# Side-chain requirements for a nanobody against Vibrio EcpA

The target is EcpA, the major fimbrillin subunit of the common pilus, from Vibrio.

Target sequence: MKLNTFFLMGATAITFASGAVNAADEASAEVIWSGLIGSSVPSTNLKITGEGGGEIASGTLFIEKDGKFTSTEVILEARDYDSALETTGDRQPLATWSYISAQVMMDGSMSYEADVAVTDQLSGTTFTQGNFNELQTGVVALTVKNEQPITDIAVQGEGQVSVQMTASYEDGL

The site spans the target strands bearing Glu30 and Ile32, Ile100 to Met105, and Gln160 to Gln164, together with loop residues including Met110, Tyr112, Gln129, Gly130 and Phe132. The binder is a 115-residue nanobody, numbered sequentially rather than by an antibody scheme.

Starting sequence: QVQLQESGGGLVQAGGSLRLSCAVSGINVPGSNGYWYRQAPGKQRELVAIILITGKPVYADSAKGRFTISRDNTKNTVYLQMDNLKPEDTAVYYCNAYYAFKHYWGQGTQVTVSS

Backbone model:
């Protein structure tokens, strides 16, 4: 707390503003349906976790023969995070969530024909891709759905979906 | 083998502009999402802009109205046009491509904005 320091200003490095001048402290995660473990990249003050502050679980797809699919739920939580101590804190109920993108693989190949709908089952919100800060909550239960037939793959009942989400918390709310 | 190489960084006065380039080999840019991140000293890496497979851009709030992400599919290159630069934009800028559930990173280019 106390060691703001005048020692680094005159020494060698150009000192950049280190205070909290920004409101956009965004964490991100990739959530995967199909047995692969998702990943999470925390921000300075926020981290996306799985249930109970734990690892993000993988989900399961239910794929029809024509490539349409639904899924199980995957729970994500936005939690306070101390990046200096690398410690995960409590759920941050004021965090806001954005759906960034989805990628779909069918039988080991990228598919570009799906129209993935990402829905939080707790609020009933279906996210709009690229619409920042669409839902304010500390926890979501995400599902994915595709109602478009897929014609550019050999469907063998194997599929994977990766969804990228971000969460942010702005102090000056 | 996938390689991303950033260029176009440098020193610029506040109010100036820079255009960053990310030359990509080993994957096709139009078949992947393209990202720009930045990391200032003592801060975590943060998202700046995305160009989606569809070609739609997405911007963090700090970039809206000042930065423009684009791509040139014939050159397999992603760009970040940065206008009206401010000292708080000083950072190492990294490009990233997300393809087939894997992220590929460049080594970064330094942008320094003097007052």
């Amino acid at each position: 707390m106390k060691l703001n320091t005048f020692f680094l200003m005159g020494a060698t490095a150009i000192t950049f503003a280190s205070g909290a001048v920004n409101a956009a402290d965004e964490a991100s995660a990739e959530v995967i349906w199909s047995g692969l473990i998702g990943s999470s990249v925390p921000s300075t003050n926020l981290k996306i976790t799985g249930e109970g502050g734990g690892e993000i679980a993988s989900g399961t797809l239910f794929i029809e023969k024509d490539g349409k699919f639904t899924s199980t739920e995957v729970i994500l939580e936005a939690r306070d995070y101390d990046s200096a101590l690398e410690t995960t804190g409590d759920r941050q109920p004021l965090a806001t969530w954005s759906y960034i993108s989805a990628q779909v693989m069918m039988d080991g190949s990228m598919s570009y024909e799906a129209d993935v709908a990402v829905t939080d089952q707790l609020s009933g919100t279906t996210f709009t891709q690229g619409n920042f800060n669409e839902l304010q909550t500390g926890v979501v239960a995400l599902t994915v759905k595709n109602e478009q037939p897929i014609t550019d793959i050999a469907v063998q009942g194997e599929g994977q979906v990766s969804v990228q989400m971000t969460a942010s918390y702005e102090d000056g709310l | 083998q996938v390689q991303l190489q950033e260029s176009g960084g440098g020193l610029v006065q506040a109010g100036g502009s820079l255009r960053l380039s990310c030359a990509v080999s080993g994957i096709n840019v139009p078949g992947s999402n393209g990202y720009w991140y930045r990391q200032a000293p003592g801060k975590q890496r943060e998202l700046v802009a995305i160009i989606l497979i569809t070609g739609k851009p997405v911007y963090a709030d700090s970039a809206k109205g000042r930065f423009t992400i684009s791509r040139d599919n014939t050159k397999n290159t992603v760009y970040l046009q940065m206008d009206n630069l401010k000292p708080e934009d000083t950072a190492v800028y990294y490009c990233n491509a997300y393809y087939a559930f894997k992220h590929y990173w460049g080594q970064g280019t330094q942008v320094t904005v003097s007052s």

All structures and binding changes described here are computational predictions, untested by experiment. Each variant is built on and compared with the parent, the best design up to that point.

## 1. Tyr98 to Thr and Phe101 to Trp

With Tyr98 to Thr and Phe101 to Trp, predicted affinity decreases sharply. In the parent, CDR3 Tyr98 lies against target Glu30 and Gln103 and hydrogen-bonds to Ser162, while Phe101 nestles among target Ile32, Gln103, Met105 and Gln160 to Ser162. The variant has no reliable pose, and the two mutations' effects cannot be separated.

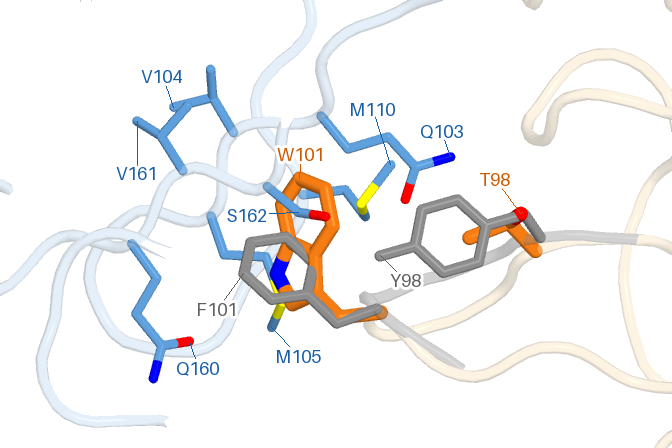
Tyr98 to Thr and Phe101 to Trp are overlaid on the parent's pose near target Gln103, Met105 and Ser162, with old side chains gray, new ones orange and target residues blue. Here and below, any dashes link polar atoms that lie close in one sampled model; the text goes by what most predictions agree on, which may be fewer bonds.

## 2. Ile53 to Leu and Ala100 to Ile

If Ile53 to Leu and Ala100 to Ile are introduced, the predicted verdict is severe impairment. Ile53 in CDR2 originally touches target Tyr112. Ala100 in CDR3 touches target Met105 and Met110 and forms a backbone hydrogen bond to Gln103. Branching at binder position 100 might disturb that bond, but the complex cannot be modelled confidently and either mutation could be responsible.

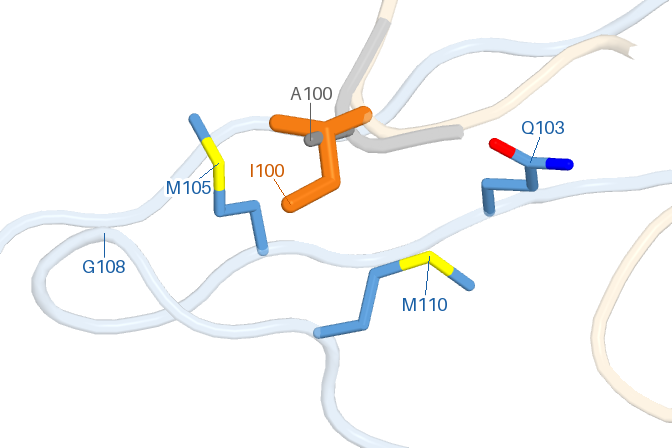
Ala100 to Ile is shown with target Gln103, Met105 and Met110.

## 3. Asn33 to Asp

Asn33 to Asp greatly strengthens predicted binding. This CDR1 position hydrogen-bonds to target Ser101 before and after, and a carboxylate may be the better acceptor. The pose also shifts: binder Tyr98 gains a hydrogen bond to target Glu30, while binder Gln44 leaves target Ser43 and Thr44, and binder Ile50 leaves target Ile100. The benefit may therefore be partly indirect. This variant becomes the parent.

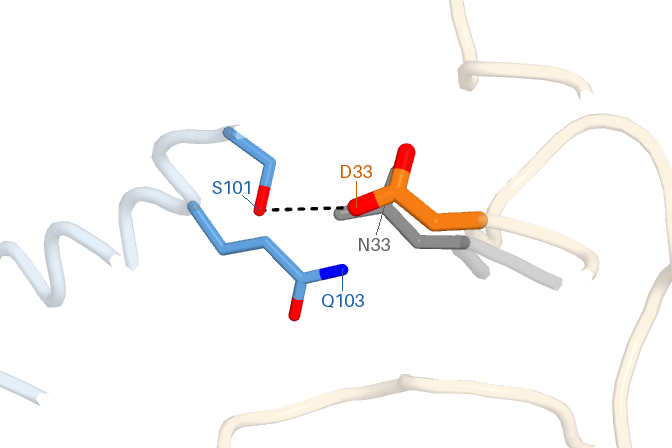
Asn33 to Asp is shown with target Ser101 and Gln103.

## 4. Ala100 to Pro

With the parent as the baseline, Ala100 to Pro lowers predicted affinity drastically. No dependable pose emerges. Proline lacks an amide hydrogen and constrains the backbone, so it plausibly disrupts the hydrogen bond that alanine makes to target Gln103.

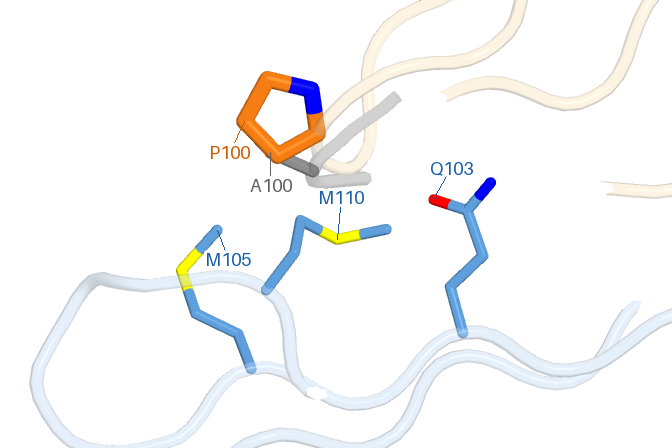
Ala100 to Pro is shown with target Gln103, Met105 and Met110.

## 5. Tyr98 to Thr

Benchmarked against the parent, Tyr98 to Thr alone ranks far lower for predicted binding. In a shifted pose, threonine keeps the backbone bond to target Gln103 but loses tyrosine's hydrogen bonds to Glu30 and Ser162 and its packing against Gln103 and Gln164. It appears too short to span these strands.

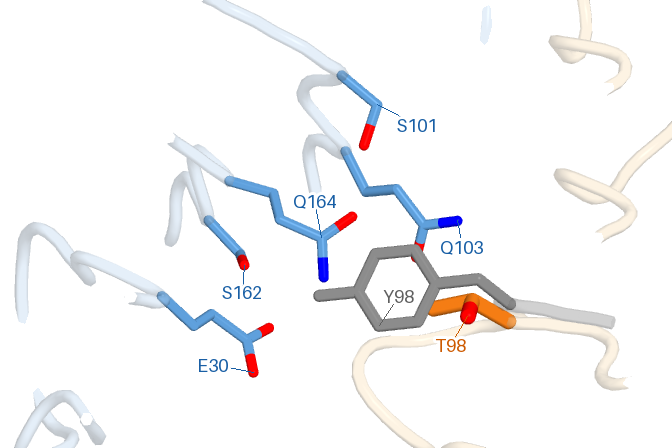
Tyr98 to Thr is shown with target Glu30, Gln103, Ser162 and Gln164.

## 6. Phe101 to Val

The Phe101 to Val variant's predicted affinity falls steeply. No trustworthy pose is obtained. Valine is hydrophobic, but probably too small to fill the space the ring occupies among target Ile32, Met105 and Gln160 to Ser162.

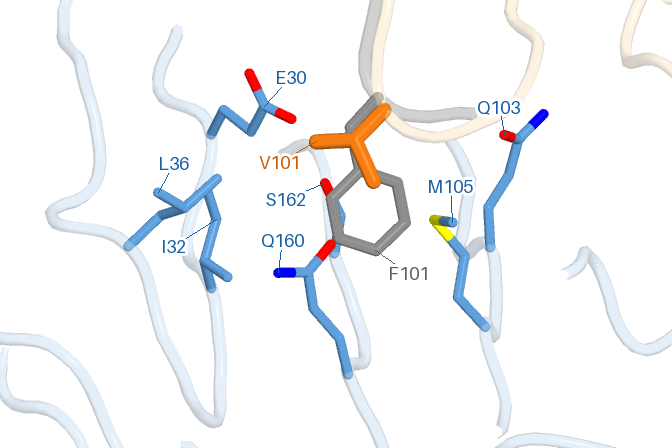
Phe101 to Val is shown with target Ile32, Met105, Gln160 and Ser162.

## 7. Tyr35 to Phe

If Tyr35 to Phe is introduced, binding is predicted to change little. Removing the hydroxyl from this CDR1 residue costs a hydrogen bond to target Gln164, and the ring now rests against target Ile100. As the pose adjusts, binder His103 replaces Tyr98 in bonding to target Glu30, and binder Leu47 and Trp105 reach target Phe132 and Ile14, respectively. These exchanges seem to balance, and the parent is retained.

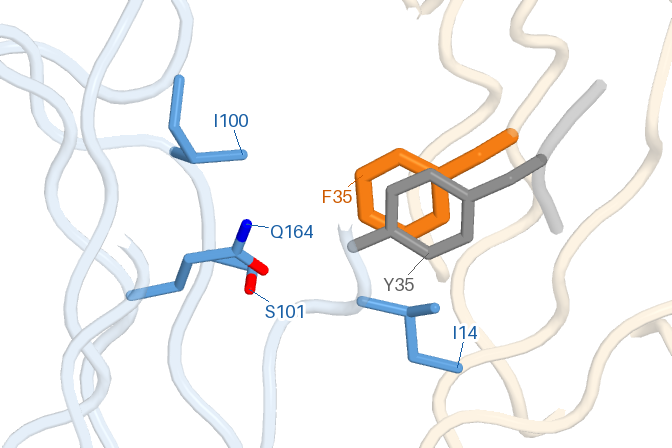
Tyr35 to Phe is shown with target Ile100 and Gln164.

## 8. Tyr99 to Val

Tyr99 to Val weakens predicted binding severely. The variant cannot be placed reliably on the target. Tyrosine's contact with target Met110 seems too modest to explain this; the ring may also support the shape of CDR3.

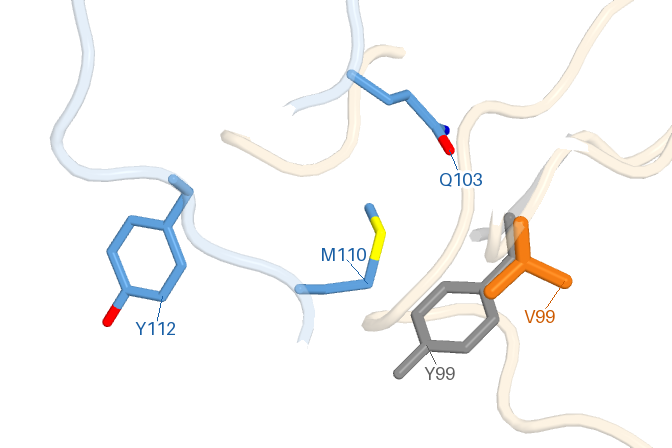
Tyr99 to Val is shown with target Gln103, Met110 and Tyr112.

## 9. Gly31 to Asp and Tyr98 to Phe

Relative to the parent, Gly31 to Asp with Tyr98 to Phe lowers predicted affinity. In the altered pose, CDR1 Asp31 keeps glycine's backbone bond to target Tyr112 and adds side-chain contact. Phe98 lies against target Glu30 and Gln103 but no longer hydrogen-bonds to Glu30 or Ser162, or touches Gln164. These uncompensated losses may matter, although Asp31 could also be responsible.

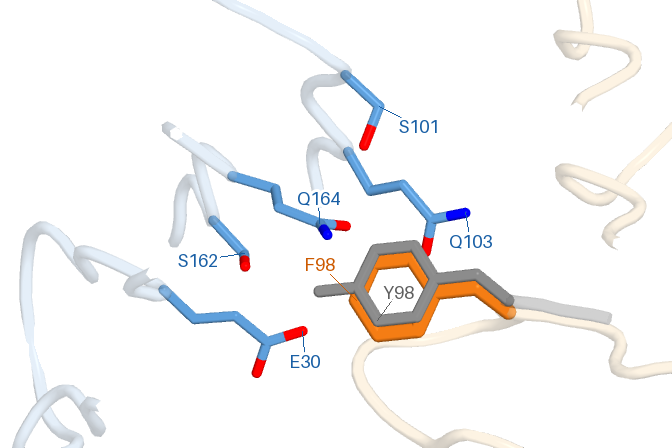
Tyr98 to Phe is shown with target Glu30, Gln103, Ser162 and Gln164.

## 10. Val58 to Ile

Benchmarked against the parent, Val58 to Ile ranks about equally for predicted binding. Despite a pose shift, both CDR2 side chains meet target Gly130 and Phe132. This nonpolar patch apparently accepts the extra carbon without rewarding it, and valine stays.

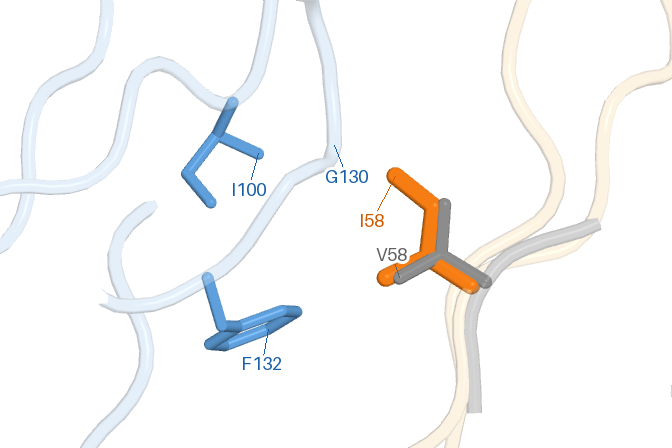
Val58 to Ile is shown with target Gly130 and Phe132.

## 11. Tyr99 to Leu and Lys102 to Asn

With Tyr99 to Leu and Lys102 to Asn, predicted affinity decreases greatly. The model yields no convincing pose. Binder Lys102 has no persistent target contact in the parent, so suspicion falls on removing the ring beside target Met110, as in variant 8, though this pair does not isolate it.

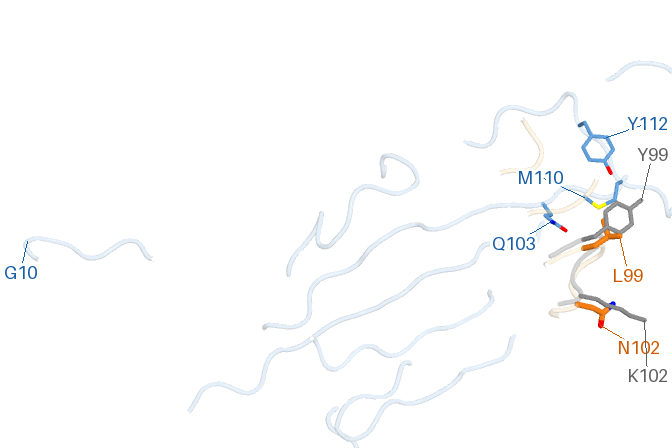
Tyr99 to Leu and Lys102 to Asn are shown with target Gln103, Met110 and Tyr112.

## 12. Leu52 to Val

If Leu52 to Val is introduced, the predicted result is impaired binding. The shorter CDR2 side chain leaves target Gln129 for Ile100 and Ser101. With the accompanying shift, binder Ile50 regains target Ile100, but binder Phe101 loses its backbone bond to target Gln103, and binder Asp61 approaches the like-charged target Glu170. Shortening this residue seems to seat the nanobody less favorably.

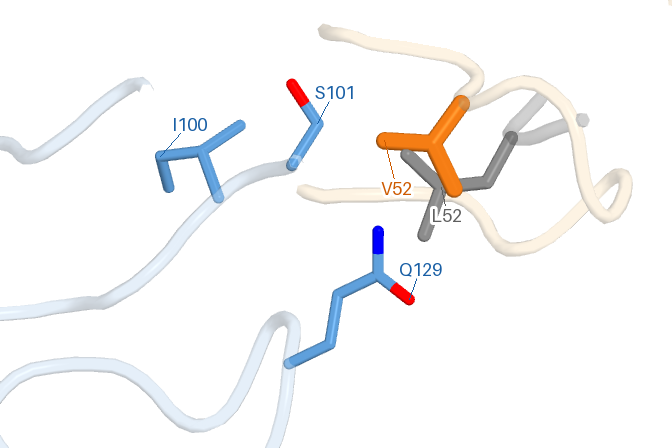
Leu52 to Val is shown with target Ile100, Ser101 and Gln129.

## 13. Ala100 to Lys

Ala100 to Lys leaves predicted binding essentially as it is. Lysine preserves the backbone bond to target Gln103 and the contacts with Met105 and Met110, while a pose shift lets binder Tyr98 hydrogen-bond to target Gln164. Length is apparently tolerated here, perhaps because lysine is flexible and unbranched. The parent keeps alanine.

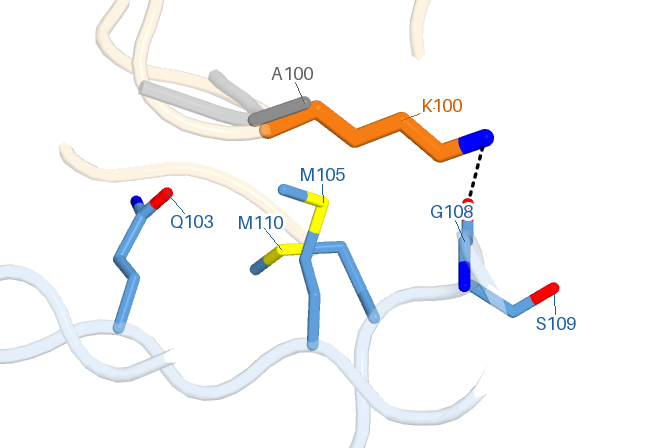
Ala100 to Lys is shown with target Gln103, Met105 and Met110.

## 14. Gly31 to Thr and Phe101 to Met

With the parent as the baseline, Gly31 to Thr with Phe101 to Met lowers predicted affinity sharply. Thr31 keeps the backbone bond to target Tyr112 and adds packing there. Met101 retains the backbone bond to target Gln103 and most neighbors, but no longer packs against Ile32 or Gln103. New contacts in the shifted pose, binder Asp61 with target Asn22 and binder Tyr98 with target Gln164, do not compensate. Losing the ring is a plausible cause, but Thr31 may contribute.

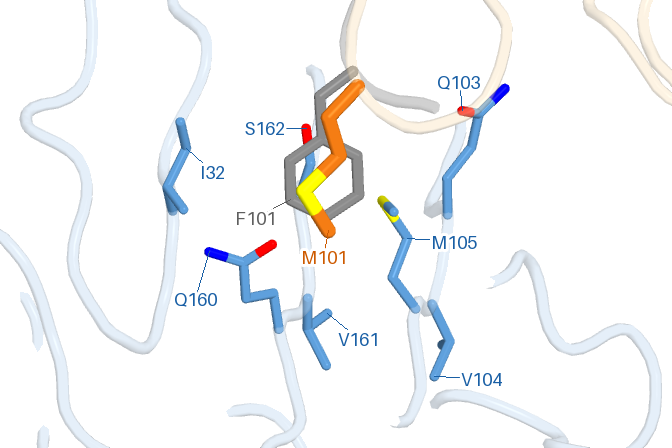
Phe101 to Met is shown with target Ile32, Gln103, Met105 and Ser162.

## 15. Leu52 to Tyr

Benchmarked against the parent, Leu52 to Tyr ranks higher for predicted binding. Tyrosine keeps leucine's contact with target Gln129, reaches target Ile100 and hydrogen-bonds to that residue's backbone. The pose moves, bringing binder Phe101 against target Val104 and breaking binder Lys56's bond to the backbone of target Gln129. A long ring with a polar tip seems suited to bridging loop and strand. This variant becomes the parent.

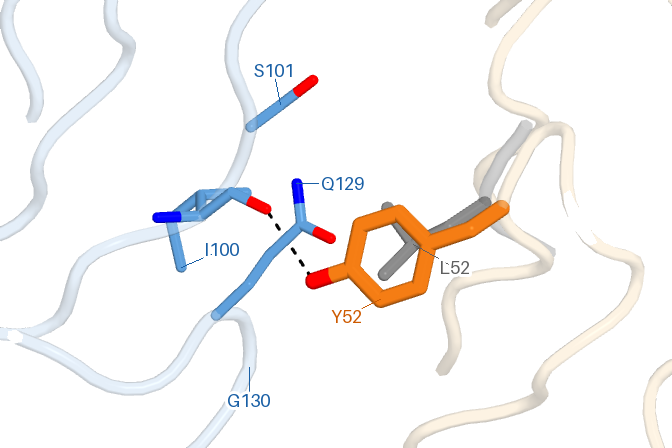
Leu52 to Tyr is shown with target Ile100, Ser101 and Gln129.

## 16. Ile53 to Val and Tyr98 to Trp

With Ile53 to Val and Tyr98 to Trp, predicted affinity increases. Val53 still touches target Tyr112. Trp98 gives up tyrosine's hydrogen bonds to target Glu30 and Ser162 but keeps the backbone bond to Gln103 and spreads over Glu30, Ser101 to Gln103, Ser162 and Gln164. As the pose adjusts, binder Tyr35 bonds to target Gln164, binder His103 switches from Gln164 to Glu30, and binder Tyr52 reaches target Ser101. Broader packing may outweigh the lost bonds, although neither mutation is tested alone. Both are carried forward.

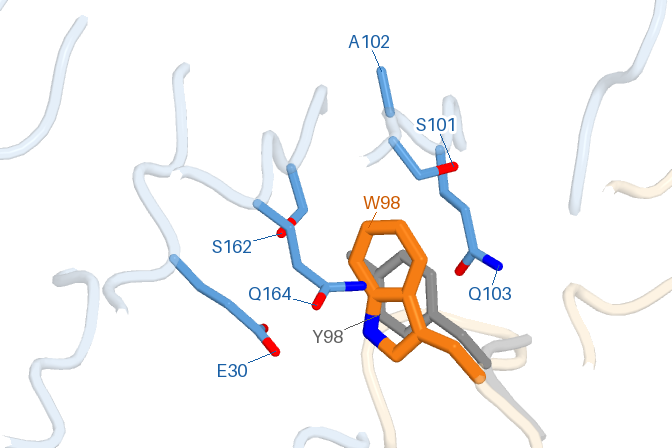
Tyr98 to Trp is shown with target Glu30, Ser101 to Gln103, Ser162 and Gln164.

## What EcpA asks of a binder

The best design is variant 16, combining Asp33, Tyr52, Val53 and Trp98. Its interface is modelled confidently, and its predicted binding far exceeds that of the starting nanobody.

Final sequence: QVQLQESGGGLVQAGGSLRLSCAVSGINVPGSDGYWYRQAPGKQRELVAIIYVTGKPVYADSAKGRFTISRDNTKNTVYLQMDNLKPEDTAVYYCNAWYAFKHYWGQGTQVTVSS

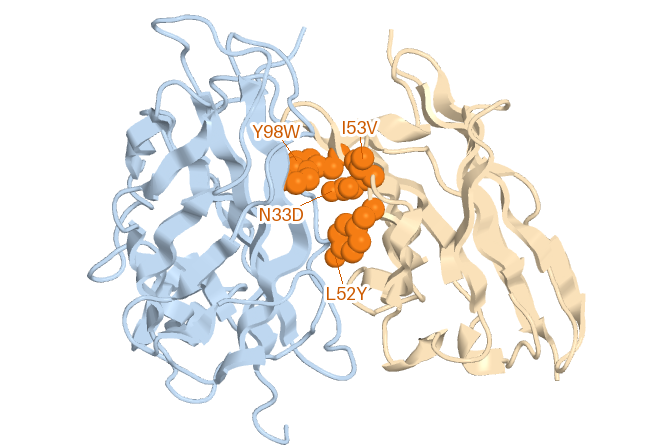
The final complex is shown with the target pale blue, the binder pale orange and side chains that differ from the start as orange spheres.

The predictions favor an interface centered on CDR3, with backbone hydrogen bonds from binder positions 98, 100 and 101 to target Gln103. They favor a large aromatic at 98 across the strands, tyrosine at 99 beside target Met110, and phenylalanine at 101 between target Ile32 and Met105. Outside CDR3, they favor aspartate at 33 facing target Ser101 and tyrosine at 52 bridging target Ile100 and Gln129. Binder positions 35, 58 and 100 are more permissive, accepting tyrosine or phenylalanine, valine or isoleucine, and alanine or lysine, respectively.

The predictions argue against small branched residues at binder positions 52, 98, 99 and 101, and against proline at 100. Isoleucine at 100, tryptophan or methionine at 101, and aspartate or threonine at 31 also warrant caution, though each is tested only alongside another mutation.